The starting design was an antibody Fv modelled against a rhodanese domain-containing protein from Candidatus Cloacimonadota, with two heavy-chain loops supplying most of the interface. All structures and binding effects described here were predicted by computation, and none is an experimental finding.

Target sequence: MDREGIINNFTPNEINDYIQTNHNIKDYMIIDLRSPANCRKNRLSNALNINYNDENFEIELEKLDKNRVYLIYCSWDAKSDIASEMMADLGFAKIIRMIGGISAWHKDDFLLEHDE

Starting design, numbered sequentially along each chain: VH: EVQLVESGAEVKKPGASVKVSCKASGYTDTDAIIHWVRQAPGQRLEWMGWIDDLRGYTKYSQKFQDRVTITRDTSASTAYMELSSLRSEDTAIYYCARWDLGDDIDDPNYPPDEVAYWGQGTLVTVSS VL: QSALTQPASVSGSPGQSITISCTGTSSDVGGYKVVSWFQQHPGKAPKLMLYDEFSASSGVSSRFSGSKSGNTASLTISGLQAEDEADYYCSSYTPHIIFVFGGGTKLTVL

Predicted structure:
Amino acid sequence: MDREGIINNFTPNEINDYIQTNHNIKDYMIIDLRSPANCRKNRLSNALNINYNDENFEIELEKLDKNRVYLIYCSWDAKSDIASEMMADLGFAKIIRMIGGISAWHKDDFLLEHDE
Amino acid sequence: EVQLVESGAEVKKPGASVKVSCKASGYTDTDAIIHWVRQAPGQRLEWMGWIDDLRGYTKYSQKFQDRVTITRDTSASTAYMELSSLRSEDTAIYYCARWDLGDDIDDPNYPPDEVAYWGQGTLVTVSS
Amino acid sequence: QSALTQPASVSGSPGQSITISCTGTSSDVGGYKVVSWFQQHPGKAPKLMLYDEFSASSGVSSRFSGSKSGNTASLTISGLQAEDEADYYCSSYTPHIIFVFGGGTKLTVL
Repeated sequence: MDREGIINNFTPNEINDYIQTNHNIKDYMIIDLRSPANCRKNRLSNALNINYNDENFEIELEKLDKNRVYLIYCSWDAKSDIASEMMADLGFAKIIRMIGGISAWHKDDFLLEHDE
Repeated sequence: EVQLVESGAEVKKPGASVKVSCKASGYTDTDAIIHWVRQAPGQRLEWMGWIDDLRGYTKYSQKFQDRVTITRDTSASTAYMELSSLRSEDTAIYYCARWDLGDDIDDPNYPPDEVAYWGQGTLVTVSS
Repeated sequence: QSALTQPASVSGSPGQSITISCTGTSSDVGGYKVVSWFQQHPGKAPKLMLYDEFSASSGVSSRFSGSKSGNTASLTISGLQAEDEADYYCSSYTPHIIFVFGGGTKLTVL
């Protein structure tokens, strides 16, 4: 029941490298754990919004294919840290958590997608 | 305004247990992490663990994991920390601290206007 | 059981600026980890002053600012005032889901 290898903590640079290397494979998903309002303001490209604060959060996670790789982030670290532990408990095979969240991604000037 | 009220001071004998409560008032049902932190006289702050208020996930410091249990009662807006097998070196002030996990603190484009709220502290004295 | 390293004490005169350092490792302070700063007056609960580079509330003076370089975070207090005399703690949230506190720095205003 070791979480090692299931939950992996990547820097924004490592996340960006992963995305660039794997964009053709379609066997990973990016999850933005923030509110819909924050996700509309900016997000990583192709991120799916699953709001951590939603009372149905665990139900929405249960709908996902647990054999895929999930890149998850919040604004900083707390929500994604808890979510990664929850996803591991739910049987997800591989979780990649972005250290420092979208805030660190933004500080490093990586690409952000916006709604107007 | 969020306020955290901790239970009253306790005097315990070595080997006993203590359960400190932390009741929150004046807030909505926003998800939060409730931390427990202690401070022995003249010593640094020492993190003991946290509980996720919404879902009850817990984490414990390695030092305390065998003796501490953190729980909550969502209907009473109250978190609890229980420390067992007390020793004289467990004499300390025990604080709860609430960190909101709301959208504003998570938004890199807007400075957070939420803060960590601390209880007043509960003095636990362990003496024979 | 890592701890963040802070100087035991610092001092300054009213009106001066002072800086308190908080040194850890790449796994707690370094990289993209959030470093928070707490002020504690004698007999009082700690008060969150900074969450990363942001003031925690409208009641926290803009005289308090934070920065990070490598594995060292710094709290700078400008325009030092008598009421700033207190203990100051840094903390970091680690990927192993634990908070790590610094040893605390006693600030004396002379």

Heavy-chain CDR-H2 lay against a largely hydrophobic patch formed by target Tyr52, Phe57, Ile82 and Met86. The acidic CDR-H3 reached target Lys41 and Lys79, while light-chain CDR-L1 rested against target Pro12, Ala104 and Asp108.

The first mutant, heavy-chain Ile105 to Phe in CDR-H3, was predicted to be neutral. Isoleucine had only grazed target Trp76, whereas the larger ring packed against it. However, heavy-chain Pro108 lost contact with target Ser103, and light-chain Lys33 approached the like-charged target Arg97, possibly offsetting the gain. The starting design remained the baseline.

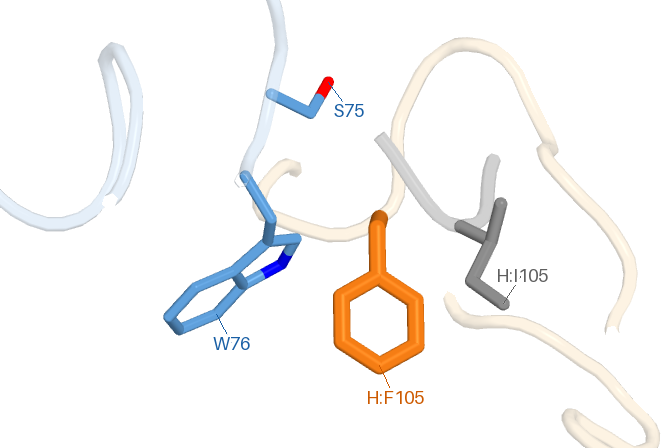
Heavy-chain Ile105 to Phe is shown with the old side chain in gray, the new one in orange, and target Ser75 and Trp76 in blue. Here and below, any dashes link polar atoms that lie close in one sampled model; the description keeps to bonds found in a majority of the models.

Combining heavy-chain Arg55 to Val, heavy-chain Asp107 to Phe and light-chain Glu53 to Trp was predicted to destabilize the complex greatly. In CDR-H2, Arg55 had hydrogen-bonded to the target backbone and lain against target Tyr52, Phe57 and Met86. In CDR-H3, Asp107 had formed a salt bridge with target Lys41, while Glu53 in CDR-L2 had no consistent partner. Valine and phenylalanine side chains cannot make those polar bonds, but the mutant could not be placed reliably, so the cause stayed uncertain.

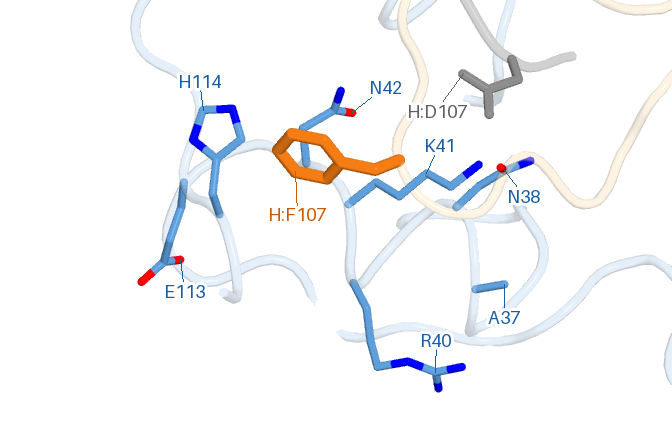
Heavy-chain Asp107 to Phe is overlaid on the earlier pose, near target Asn38, Arg40, Lys41 and Asn42.

Changing light-chain Tyr32 to Phe left performance in silico about the same. This CDR-L1 tyrosine had contacted target Thr11, Pro12, Ile99 and Ala104 and hydrogen-bonded to target Asp108. Phenylalanine, lacking the hydroxyl, met target Asn9 in a shifted pose. New contacts, including a salt bridge from heavy-chain Lys59 to target Asp89, may have compensated.

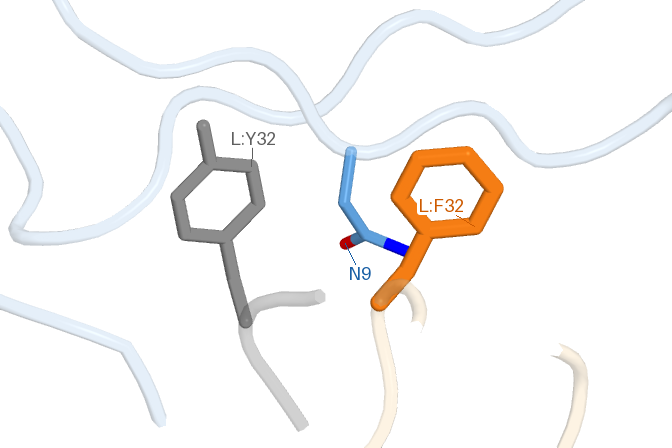
Light-chain Tyr32 to Phe appears beside target Asn9, with the old binder overlaid on the new pose.

With heavy-chain Asp106 changed to Met, the Fv was expected to bind about as well as the baseline. The CDR-H3 aspartate had made a salt bridge with target Lys79 and a backbone hydrogen bond to target Ser75. Methionine instead leaned on target Trp76, suggesting an even trade of polar bonds for hydrophobic packing.

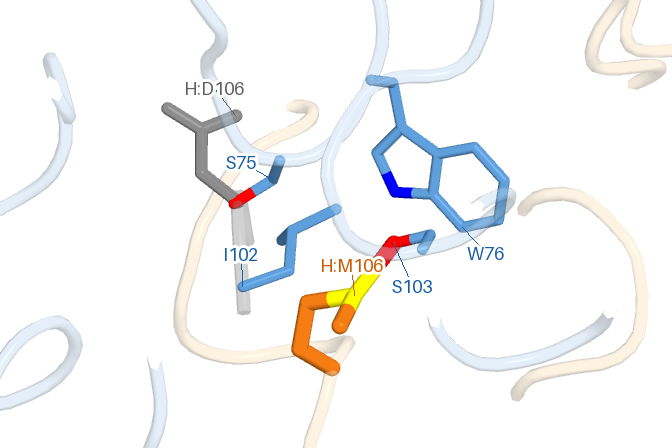
Heavy-chain Asp106 to Met is shown near target Ser75 and Trp76, with the old binder overlaid on the new pose.

Light-chain Tyr32 to Ile, together with heavy-chain Asp103 to Asn and Tyr110 to Glu, underperformed badly in silico. Isoleucine retained only the contact with target Ile99. In CDR-H3, position 103 lost its hydrogen bond to target Ser35, and position 110 its packing against target Lys41. The losses may have added up, and none could be blamed alone.

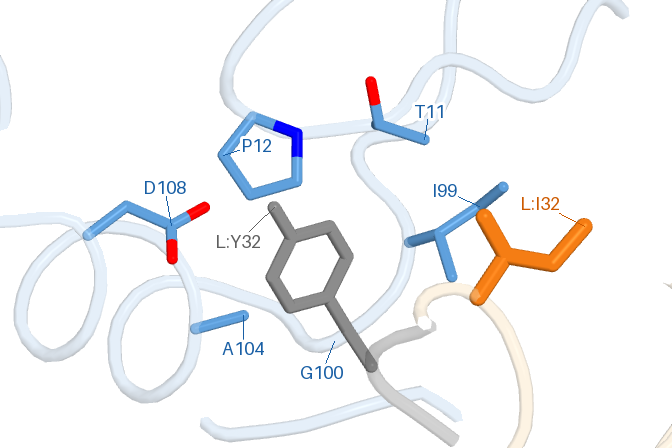
Light-chain Tyr32 to Ile is shown among target Pro12, Ile99, Ala104 and Asp108.

The prediction for light-chain Phe54 to Trp, in CDR-L2, was neutral. Phenylalanine had made no lasting contact, and the larger indole reached target Trp76. As before, added packing there brought no net gain, and light-chain Lys33 again drew near target Arg97.

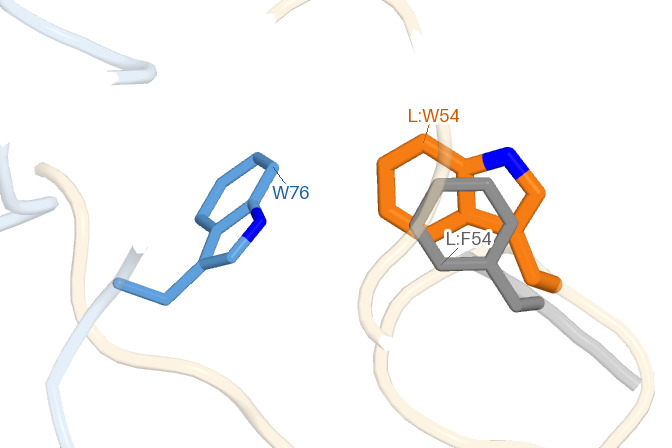
Light-chain Phe54 to Trp appears beside target Trp76, with the old binder overlaid on the new pose.

Light-chain Tyr32 to His roughly matched the baseline in silico. The smaller polar ring gave up target Thr11 and Ile99 but kept the packing against target Pro12 and Ala104 and the hydrogen bond to target Asp108, which apparently sufficed. No change had yet been carried forward.

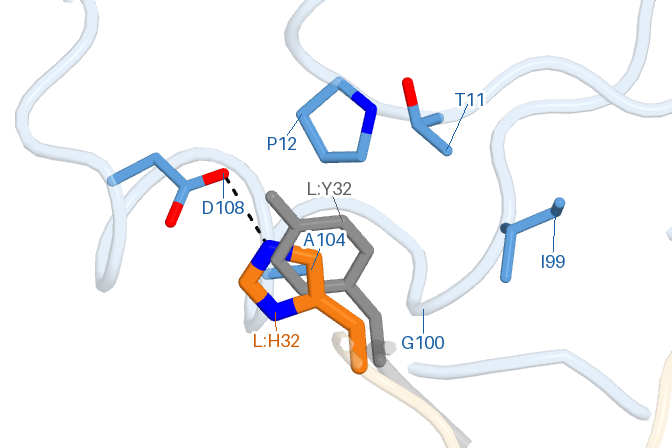
Light-chain Tyr32 to His is shown with target Pro12, Ala104 and Asp108.

Heavy-chain Arg55 to Tyr was predicted to stabilize the complex, and this mutant became the baseline. Arginine had hydrogen-bonded to the backbone of target Tyr52 and Asp54. Tyrosine kept the first bond and still packed against target Tyr52, Phe57 and Met86, where a rigid aromatic ring plausibly fitted better than a flexible, charged chain. Nearby, heavy-chain Leu54 gained contact with target Tyr52, and heavy-chain Asp31 hydrogen-bonded to target Asn53.

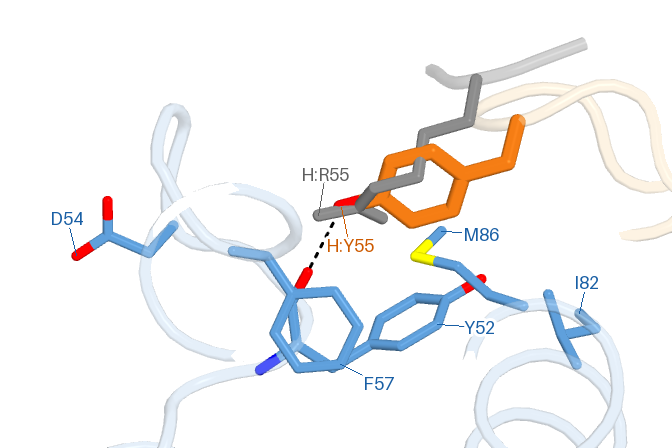
Heavy-chain Arg55 to Tyr is shown among target Tyr52, Asp54, Phe57 and Met86.

A mutant carrying heavy-chain Asp52 to Tyr, heavy-chain Tyr57 to Phe and light-chain Tyr32 to Asn was expected to be a much weaker binder. Both CDR-H2 residues had touched target Ile82, and the two replaced tyrosines had hydrogen-bonded to target Asp89 and Asp108, respectively. Crowding at heavy-chain position 52 and lost hydrogen bonds were possible causes, but no dependable pose emerged to distinguish them.

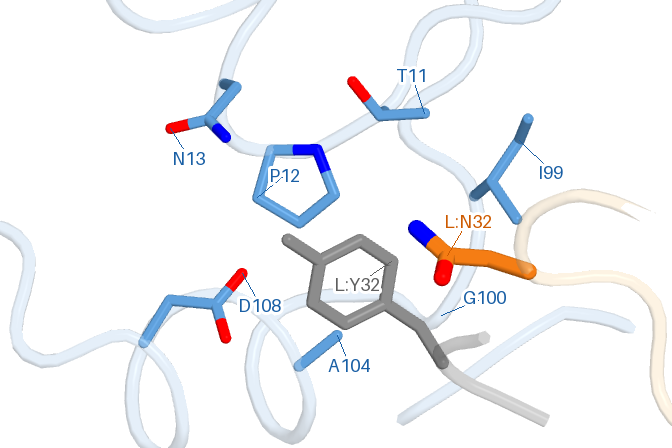
Light-chain Tyr32 to Asn is shown near target Pro12, Ala104 and Asp108.

On its own, heavy-chain Tyr57 to Trp was predicted to be strongly deleterious. Tyrosine had lain along a target helix, covering Ile82, Glu85 and Met86 and hydrogen-bonding to Asp89. Tryptophan touched only target Met86 and Asp89, without the bond, and CDR-H3 lost contacts with target Ala78 and Lys79. The bulkier ring probably fitted this helical face poorly.

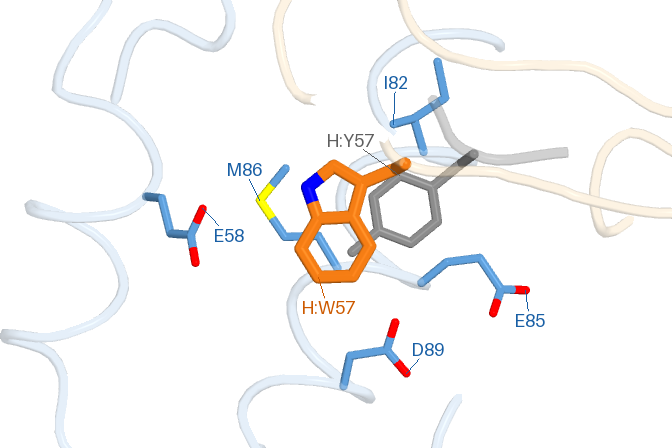
Heavy-chain Tyr57 to Trp is shown beside target Ile82, Glu85, Met86 and Asp89.

The mutant with heavy-chain Gly102 to Pro, Pro108 to Glu and Asp113 to Asn outperformed the baseline in silico, and all three CDR-H3 changes were kept. Their own contacts did not explain the gain: position 102 still made a backbone hydrogen bond to target Lys79, position 108 still touched target His106, and position 113 still had no steady partner. Elsewhere, light-chain Tyr93 gained packing against target Trp76, and light-chain His96 hydrogen-bonded to target Asp81. Moving a proline could have reshaped the loop, but no change was tested separately.

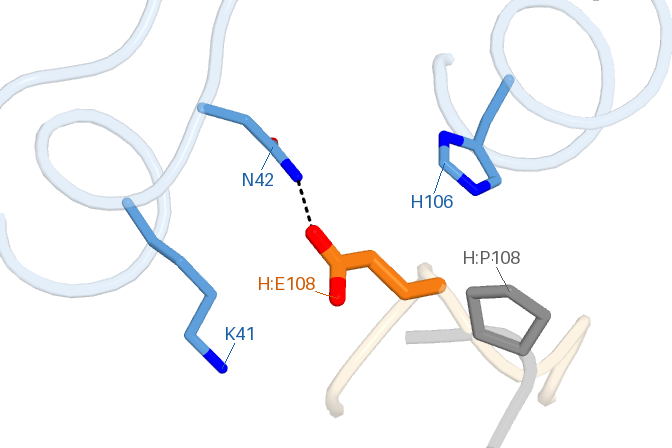
Heavy-chain Pro108 to Glu is shown with target Lys41, Asn42 and His106.

Heavy-chain Tyr110 to Ala was predicted to be neutral against this baseline. The ring had by then rested on target Lys107, whereas alanine touched target Trp76. Hydrogen bonds to target Lys79 and Asp81 disappeared, but heavy-chain Asp103 gained others to target Ser35 and Asn38, suggesting that the loop could adjust. The change was not kept.

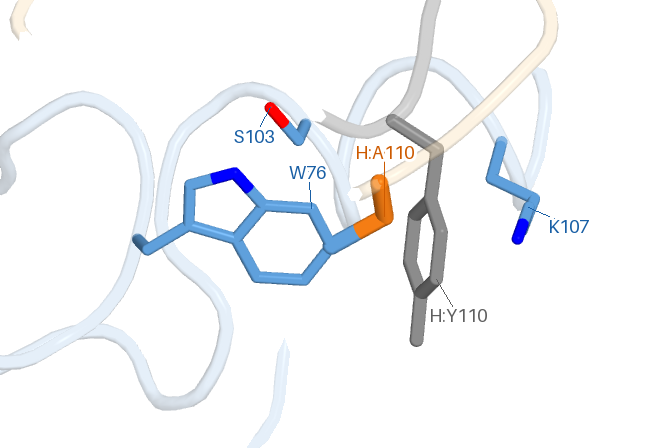
Heavy-chain Tyr110 to Ala is shown near target Trp76, Ser103 and Lys107.

Changing heavy-chain Tyr55 to Phe was expected to give a weaker binder. The ring still met target Tyr52, Phe57 and Met86, but the hydrogen bond to the target Tyr52 backbone was gone, as was that from heavy-chain Pro102 to target Lys79. Arginine had offered bonding without a ring and phenylalanine a ring without bonding, so the site appeared to favor having both.

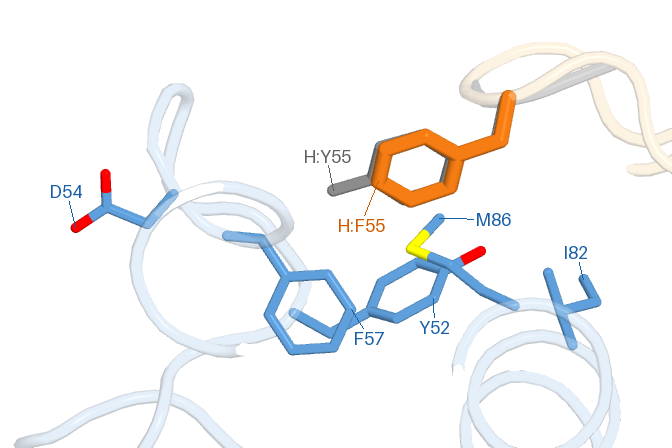
Heavy-chain Tyr55 to Phe is shown among target Tyr52, Phe57 and Met86.

Heavy-chain Tyr57 to Arg underperformed in silico. Arginine preserved the packing against target Ile82, Glu85 and Met86 and replaced the hydrogen bond to target Asp89 with a salt bridge. Contacts with target Asn53, Trp76 and Lys79 were lost elsewhere, however. A matching charge apparently could not make up for the shape and rigidity of tyrosine.

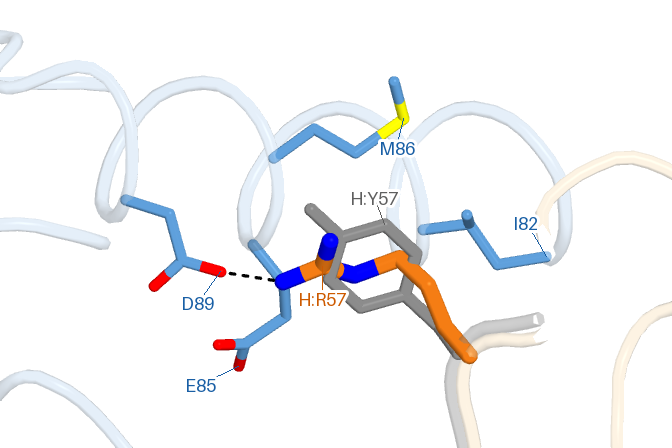
Heavy-chain Tyr57 to Arg is shown beside target Ile82, Glu85, Met86 and Asp89.

The best design therefore carried four heavy-chain changes: Arg55 to Tyr, Gly102 to Pro, Pro108 to Glu and Asp113 to Asn. It was expected to be a much stronger binder than the starting design, and its interface was modelled with confidence.

Final design: VH: EVQLVESGAEVKKPGASVKVSCKASGYTDTDAIIHWVRQAPGQRLEWMGWIDDLYGYTKYSQKFQDRVTITRDTSASTAYMELSSLRSEDTAIYYCARWDLPDDIDDENYPPNEVAYWGQGTLVTVSS VL: QSALTQPASVSGSPGQSITISCTGTSSDVGGYKVVSWFQQHPGKAPKLMLYDEFSASSGVSSRFSGSKSGNTASLTISGLQAEDEADYYCSSYTPHIIFVFGGGTKLTVL

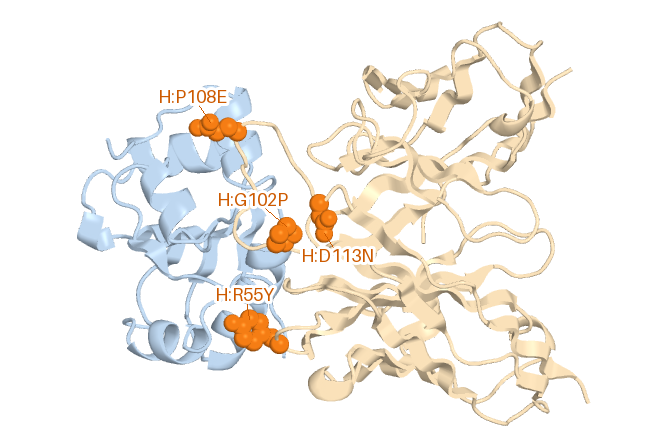
The final complex is shown with the target in pale blue, the binder in pale orange and the changed side chains as orange spheres.

Overall, the predictions favored an interface anchored by two heavy-chain tyrosines, each combining ring packing with a hydrogen bond. Heavy-chain Tyr55 covered target Tyr52, Phe57 and Met86 while bonding to the backbone, and heavy-chain Tyr57 followed the target helix from Ile82 to Asp89. Heavy-chain Pro102, Glu108 and Asn113 were favored as a set, in a loop that reached target Lys41, Lys79 and His106. Light-chain position 32 tolerated other aromatic rings, heavy-chain position 110 did not need one, and extra packing against target Trp76 offered no clear benefit by itself. The changes to avoid were removing the hydroxyl at heavy-chain position 55, placing tryptophan or arginine at heavy-chain position 57, and stripping several polar contacts at once.